Side Chains at the Interface of a Nanobody and a STAS/SEC14 Domain Protein

The target was a STAS/SEC14 domain-containing protein from Bacteroidota, and the sequence used may be only one domain of it. The binder was a nanobody of 126 residues, numbered here sequentially along the chain. Every structure and every outcome below, whether a gain, a loss or no change, was computed rather than measured in a laboratory.

Target sequence: MKNNLLYKIKKDSKGDYLYIKSDDIITLESKINLLESFKNNKALPRNLRIFDSAGSSKLSFTLSGVRELMKKATEVTEEFDSIKYAIILNTALYVAYVIFAETITANSKFSIKVFSTLKAAKIWLEK

Starting nanobody sequence: QVQLVESGGGLVQAGGSLRLSCAASGRSIRLFGMGWFRQAPGKEREIVGAIRLADDSTYYADSVRGRVTISRDYAQNTVYLQMNSLKPEDTAVYYCAATSWYYLNVPTEPEEYEYWGQGTQVTVSS

Folding the sequences together gives this model.
Amino acid sequence: MKNNLLYKIKKDSKGDYLYIKSDDIITLESKINLLESFKNNKALPRNLRIFDSAGSSKLSFTLSGVRELMKKATEVTEEFDSIKYAIILNTALYVAYVIFAETITANSKFSIKVFSTLKAAKIWLEK
Amino acid sequence: QVQLVESGGGLVQAGGSLRLSCAASGRSIRLFGMGWFRQAPGKEREIVGAIRLADDSTYYADSVRGRVTISRDYAQNTVYLQMNSLKPEDTAVYYCAATSWYYLNVPTEPEEYEYWGQGTQVTVSS
Repeated sequence: MKNNLLYKIKKDSKGDYLYIKSDDIITLESKINLLESFKNNKALPRNLRIFDSAGSSKLSFTLSGVRELMKKATEVTEEFDSIKYAIILNTALYVAYVIFAETITANSKFSIKVFSTLKAAKIWLEK
Repeated sequence: QVQLVESGGGLVQAGGSLRLSCAASGRSIRLFGMGWFRQAPGKEREIVGAIRLADDSTYYADSVRGRVTISRDYAQNTVYLQMNSLKPEDTAVYYCAATSWYYLNVPTEPEEYEYWGQGTQVTVSS
């Protein structure tokens, strides 16, 4: 079985954050595994900041999969004070998926936003 | 950036024991996956054992079947490889390796590791 790469811990002026190098095709299983892995690393900050470089990646799941994923995200976030998930994504359809995700996670400790540039994502992660 | 320095290698009689140390500097080992590899003359580098310090998950190669244990000391920023019941076929250069990438499973392939020590020779005499 191939060993899936999940994330790298990086550092900026505000502390540790996660860098994710997303595959060309993103599966629901891969993102659920990613979210569940956060609970396994007790060294992670309680205010977790995530930078996902997805670019032109495709999602192999639908809006019902997005709903399932956001339920998992909210569940995992109970182990944290907050999670901020910035995703850089250029594909119009999948930008719409992330906007849907942002809507259904409103009022939770899990925040997700889509960006077209590194600079914009970093500014948001630093708020 | 993390630098790794192995120590504790040497000559030991078959059946003996040896503890290798891997001292890390630059960053806390708590943020890393750590692995021990070995390379005998004329052979490819192979995994001996590895630990993911985030949750203390471990892997040990079949060739060392219950004869090795990885431990750590966070105060010294060091991981150890305890080797018991040593055999002549354990003779190799032993390398400590580290990775800042978090994988689904404990990484066992050299390509998954970013930082490497210079190695320490272990020689087991018959």

In the starting model, the nanobody's third loop (CDR3) did most of the work, lying along the target's first strand and the residues just before it. The backbone of the binder's Tyr102 paired with target Leu6 and Tyr7, and that of Leu104 with target Asn4. Around these pairings, Trp101 covered Leu5, Tyr7, Lys8 and Tyr19, Tyr103 rested on Asn3 and Leu5, and Glu114 formed a salt bridge with Lys8. The first two loops added less: Arg27 paired with Asp16, Leu31 lay against Ile9, and Ala54 touched Asn41. This design was the first reference. Each variant was compared with the reference of the moment and replaced it only if predicted to be better.

The first variant changed tyrosine 103 to phenylalanine, in CDR3. It was predicted to bind the target just as strongly as the reference, which stayed in place. Tyr103 had packed against target Asn3 and Leu5; Phe103 kept the contact with Leu5 but lost the one with Asn3. The two side chains differ only by a hydroxyl, so the shared aromatic ring probably supplies most of what matters here.

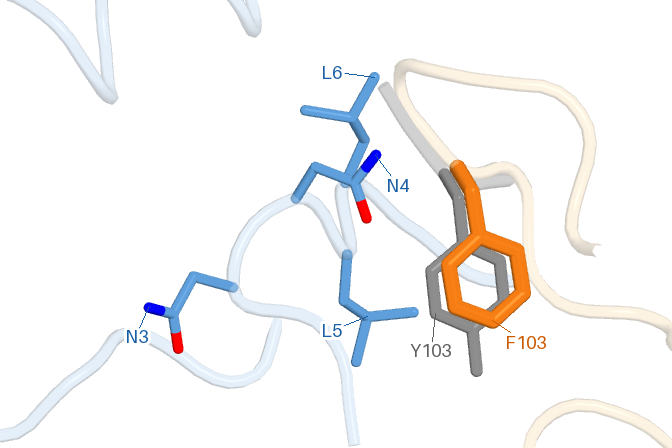
Close-up of tyrosine 103 to phenylalanine, with the old side chain in gray, the new one in orange and target residues Asn3, Asn4, Leu5 and Leu6 in blue. These views use one predicted model apiece and draw its polar contacts as dashes; the text follows the consensus of the predictions, so the two can differ.

The next variant carried two CDR3 edits, serine 100 to asparagine and tyrosine 103 to glutamate. It was predicted to lose a great deal of affinity, and the reference was kept. Ser100 had rested on target Lys8, and Tyr103 on Asn3 and Leu5. Neither replacement could be placed reliably in the model, so there are no new contacts to interpret. A charged side chain beside Leu5 is a plausible problem, but the two edits were not separated.

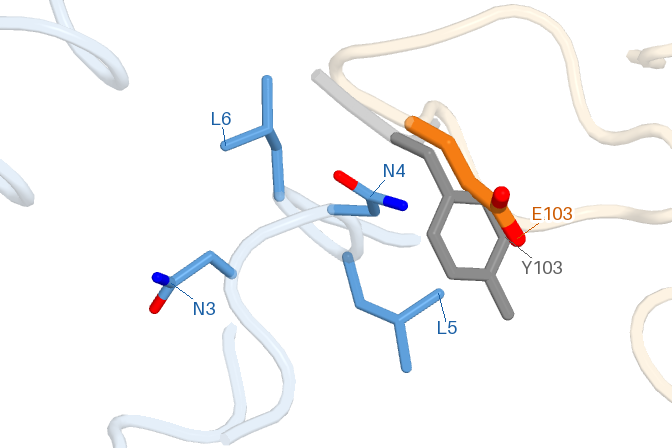
Close-up of tyrosine 103 to glutamate, with target residues Asn3, Asn4, Leu5 and Leu6.

Then came tyrosine 103 to isoleucine. This variant was expected to come out behind the reference, which was retained. Isoleucine is greasy, as the ring is, but it is smaller and not aromatic, and its position in the model was uncertain. Since phenylalanine had held level, the loss fits a preference for an aromatic ring rather than for just any hydrophobic group.

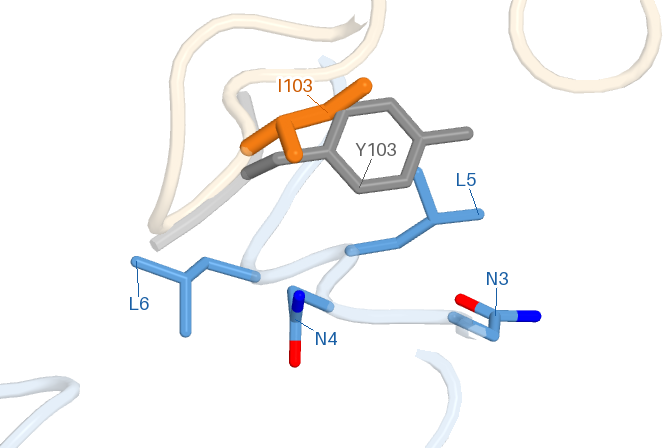
Close-up of tyrosine 103 to isoleucine, with target residues Asn3, Asn4, Leu5 and Leu6.

Alanine 54 to tyrosine put a large ring in the second loop, CDR2. The variant was predicted to bind less strongly, and the reference did not change. Ala54 had touched target Asn41; Tyr54 lay against Ile9 instead, and the binder's own Tyr102 lost its contact with Asn41. The new side chain may simply have been too bulky for this spot, disturbing a neighbor as it gained a contact.

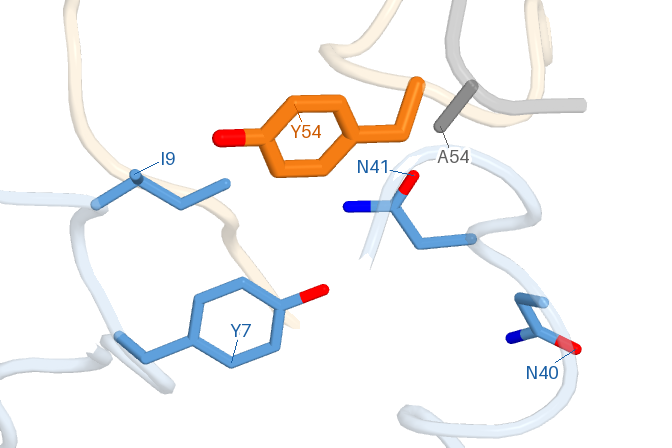
Close-up of alanine 54 to tyrosine, with target residues Tyr7, Ile9, Asn40 and Asn41.

The following edit was leucine 104 to glutamine, in CDR3. This variant was predicted to gain affinity by a wide margin, and it became the new reference. Leu104 had packed its greasy side chain against target Asn4 and Asn33, both polar. Gln104 kept the backbone pairing with Asn4 and added a hydrogen bond to Asn33, a better chemical match. The gain came despite losses elsewhere: Trp101 no longer packed on Tyr7 or Tyr19, and the salt bridge from Glu114 to Lys8 was gone. The side chain of Ser100 now bonded to the backbone of Ile9.

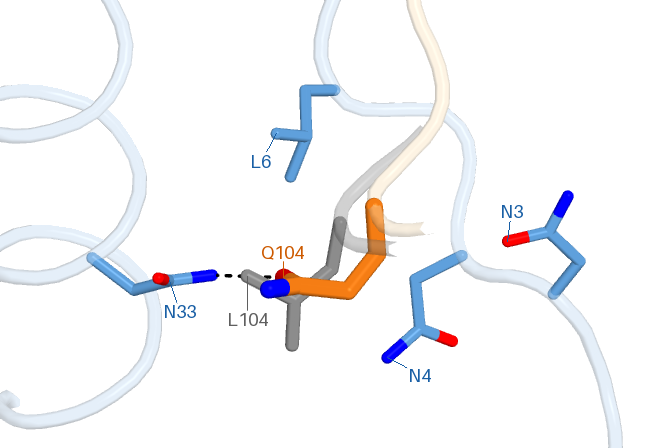
Close-up of leucine 104 to glutamine, with target residues Asn3, Asn4, Leu6 and Asn33.

On this new reference, valine 106 was changed to isoleucine, also in CDR3. The variant was predicted to bind far less strongly, so the edit was not carried forward. Both side chains only grazed target Asn3. The larger differences lay elsewhere: Ser100 lost its side-chain bond to Ile9 and Gln104 its bond to Asn33, while Trp101 regained Tyr7 and Tyr19. The lost polar contacts may have contributed, but nothing at position 106 itself explains so large a drop.

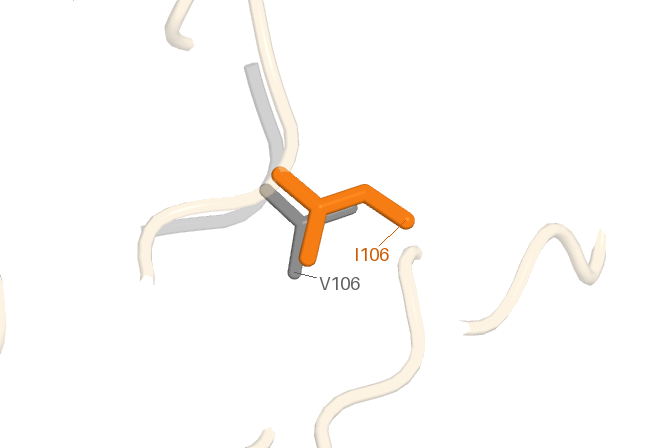
Close-up of valine 106 to isoleucine, with no target residue close enough to be drawn.

Position 103 came up again with tyrosine 103 to arginine. This variant was expected to fall far behind the reference, which stayed. Locally it looked well connected: Arg103 still packed on target Asn3 and Leu5 and added a hydrogen bond to the backbone of Asn3. Yet Ser100 lost its hydrogen bonds with Ile9, and Gln104 lost Asn33. A positive charge is also a poor substitute for a ring next to Leu5, which may be part of the reason.

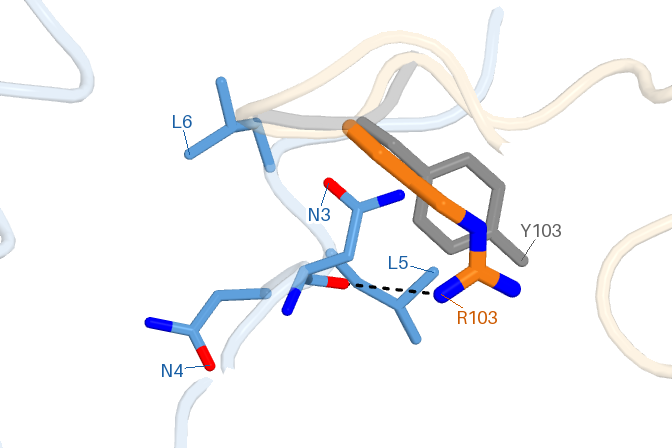
Close-up of tyrosine 103 to arginine, with target residues Asn3, Asn4, Leu5 and Leu6.

Next, tryptophan 101 was changed to lysine, in CDR3. The variant was predicted to gain affinity, and it became the reference. Lys101 still packed on target Leu5 and Lys8, the two residues that Trp101 had been touching. The salt bridge between the binder's Glu114 and target Lys8 returned, while Ser100 lost its side-chain bond to Ile9. The recovered attraction between opposite charges is a likely contributor to the gain.

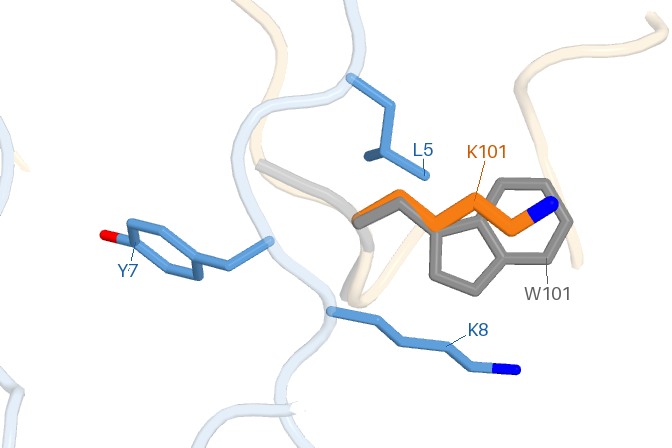
Close-up of tryptophan 101 to lysine, with target residues Leu5, Tyr7 and Lys8.

With Gln104 and Lys101 both in place, tyrosine 102 was changed to leucine. The variant was predicted to lose affinity heavily, and the reference held. The backbone pairing with target Leu6 and Tyr7 survived, as did packing on both residues, but Asn41 was no longer touched. Leu31 and Ala54 also lost contacts, with Ala43 and Asn41, and Gln104 bonded to Asn4 instead of Asn33. These scattered losses may add up, though no single one accounts for the size of the drop.

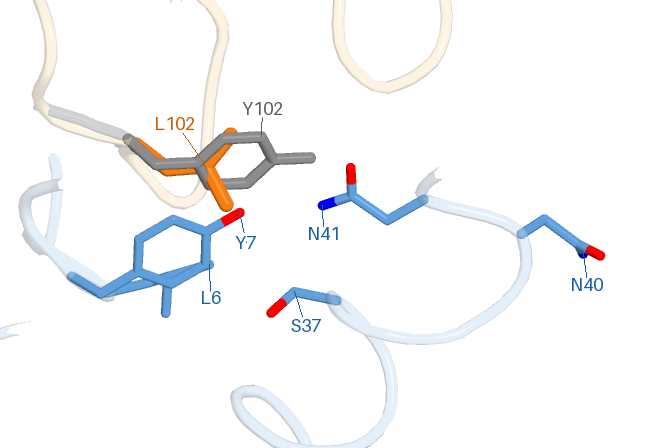
Close-up of tyrosine 102 to leucine, with target residues Leu6, Tyr7, Ser37, Asn40 and Asn41.

Leucine 31 to tyrosine was an edit in the first loop, CDR1. This variant was expected to come out far behind the reference, which remained. Tyr31 kept the packing on target Ile9 and Ala43 and added both packing and a hydrogen bond at Asp16. Against that, Gln104 lost its bond to Asn33. The added bulk may have cost more than the new bond returned, but the local contacts alone do not show why.

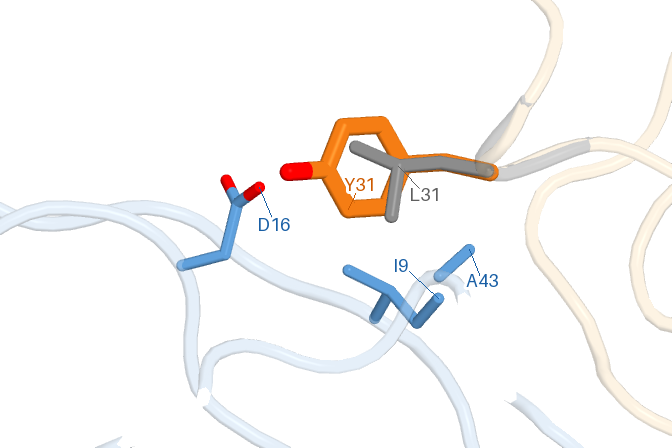
Close-up of leucine 31 to tyrosine, with target residues Ile9, Asp16 and Ala43.

Alanine 54 to serine returned to CDR2 with a much smaller change. The variant was predicted to keep its affinity, neither better nor worse, so the reference stood. Ser54 packed on target Asn41 just as Ala54 had, while Arg30 gained contact with Ala43 and Leu31 with Asp16. Serine is barely larger than alanine, which fits the idea that this position tolerates small side chains.

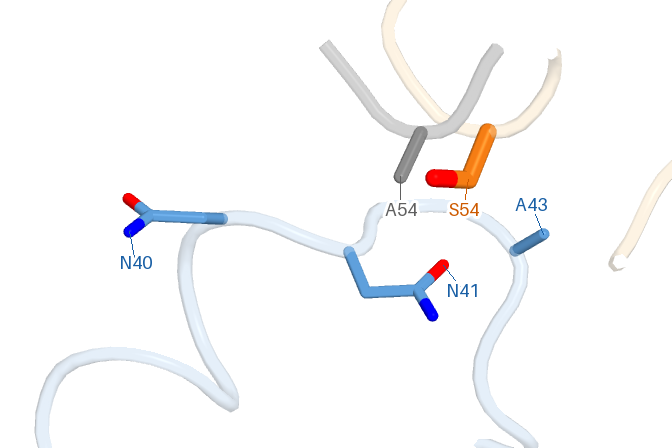
Close-up of alanine 54 to serine, with target residues Asn40, Asn41 and Ala43.

Serine 100 to threonine was another modest edit, in CDR3. This variant was predicted to bind about as strongly as the reference, which did not change. The backbone pairing with target Ile9 was preserved, and the side chain of Thr100 added a hydrogen bond to the backbone of Ile9. Both residues are small and carry a hydroxyl, so a similar result is reasonable; the extra bond brought no predicted advantage.

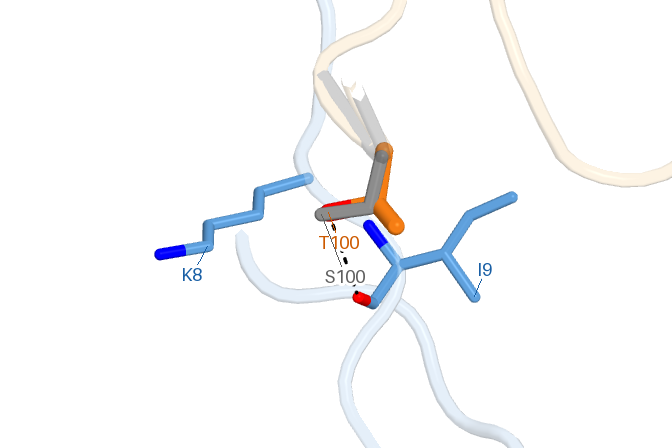
Close-up of serine 100 to threonine, with target residues Lys8 and Ile9.

The next variant combined leucine 53 to proline, in CDR2, with valine 106 to isoleucine, in CDR3. It was expected to come out ahead of the reference, and both edits were carried forward. Leu53 had made no steady contact, and Pro53 only grazed target Asn41; Ile106, like Val106, just brushed Asn3. The clearer change was at Leu31, which gained packing on Asp16 and Leu44. Isoleucine 106 had done badly by itself in an earlier background that still had Trp101, so the gain cannot be assigned to either edit, and the contacts explain it only in part.

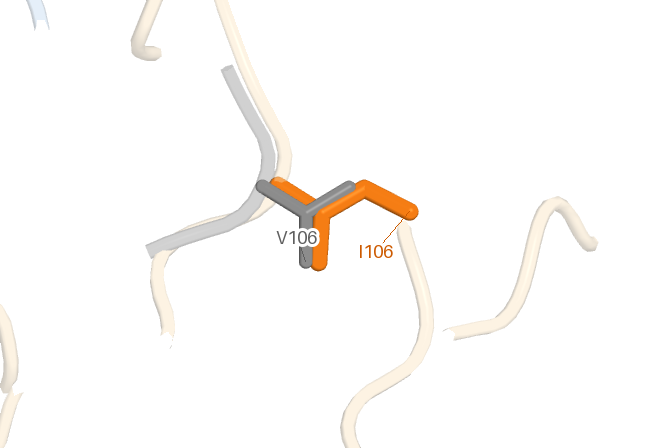
Close-up of valine 106 to isoleucine, with no target residue close enough to be drawn.

Tyrosine 102 to valine was then made on the updated reference. The variant was predicted to keep its affinity, and the reference stayed. Backbone pairing with target Leu6 and Tyr7 was intact, although the side chain now packed only on Tyr7, and Gln104 gained a bond to Asn4. Leucine had failed here in the previous background, so losing the ring and its contact with Asn41 is not decisive in itself. The preserved backbone pairing may matter more, but it was present in both variants and cannot explain their difference.

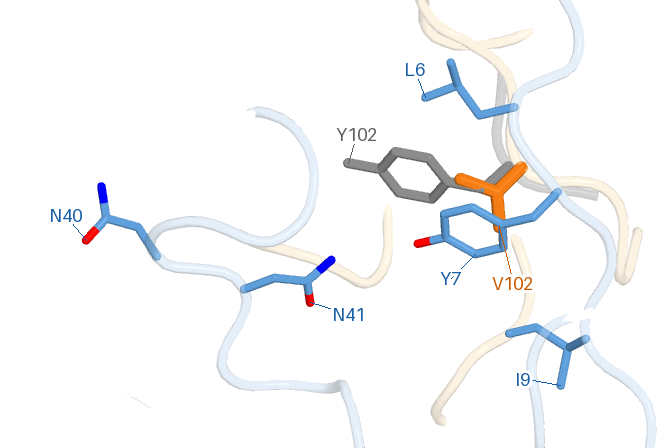
Close-up of tyrosine 102 to valine, with target residues Leu6, Tyr7, Ile9, Asn40 and Asn41.

Proline 107 to leucine changed a CDR3 residue at the edge of the interface. This variant was predicted to bind far less strongly, and the reference was kept. Pro107 had only grazed target Asn3, and Leu107 made no steady contact. Its neighbors suffered more: Tyr103 lost its packing on Asn3, and the hydrogen bonds to Asn3 from the Asn105 backbone and from Glu112 disappeared. Proline is unusually rigid, so it may help hold the loop in shape.

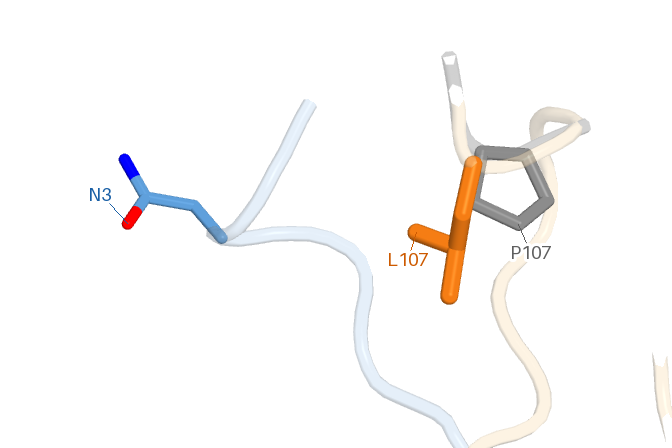
Close-up of proline 107 to leucine, with target residue Asn3.

Another variant paired arginine 27 to tyrosine, in CDR1, with glutamine 104 to glutamate, in CDR3. It was predicted to lose affinity, and the reference was unchanged. Arg27 had formed a salt bridge with target Asp16 despite sitting near the like-charged Lys11; Tyr27 kept only a hydrogen bond to Asp16. Glu104 held the bond to Asn33 and added contacts with Asn4. The lost salt bridge is a plausible cause, but the edits were not tested apart.

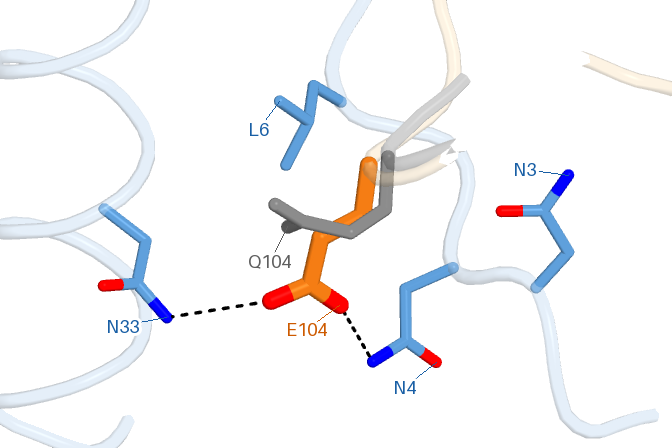
Close-up of glutamine 104 to glutamate, with target residues Asn3, Asn4, Leu6 and Asn33.

That was the last variant. The best design overall was therefore the one carrying leucine 53 to proline, tryptophan 101 to lysine, leucine 104 to glutamine and valine 106 to isoleucine, predicted to bind far more strongly than the start.

Final nanobody sequence: QVQLVESGGGLVQAGGSLRLSCAASGRSIRLFGMGWFRQAPGKEREIVGAIRPADDSTYYADSVRGRVTISRDYAQNTVYLQMNSLKPEDTAVYYCAATSKYYQNIPTEPEEYEYWGQGTQVTVSS

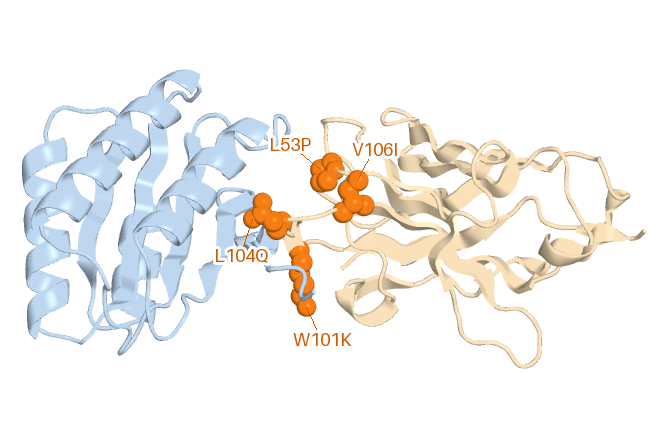
The whole final complex, with the target in pale blue, the binder in pale orange and the side chains that differ from the start as orange spheres.

The predictions favor a binder whose CDR3 lies along target residues Asn3 to Ile9, with its backbone paired to the target's. Position 104 faces asparagines and favored glutamine over leucine; glutamate remains unresolved, because it arrived with another edit. Position 103, over Leu5, favored an aromatic ring, tyrosine or phenylalanine. Isoleucine and arginine did worse there, as did glutamate in a double edit. At position 101, lysine was preferred to tryptophan, with Glu114 nearby to pair with Lys8.

Small side chains suited the edges: serine or threonine at 100, alanine or serine at 54. Leucine was favored over tyrosine at 31, proline over leucine at 107. Arg27, opposite Asp16, is sensible to keep, though its own contribution was not isolated. Position 102 accepted tyrosine or valine but not leucine, in differing backgrounds, so it deserves caution. Proline 53 and isoleucine 106 are supported only as a pair. What to avoid, on these predictions, is bulk at 54, loss of the ring at 103, and trusting a new hydrogen bond by itself: arginine 103 and tyrosine 31 each gained one and still fell far behind.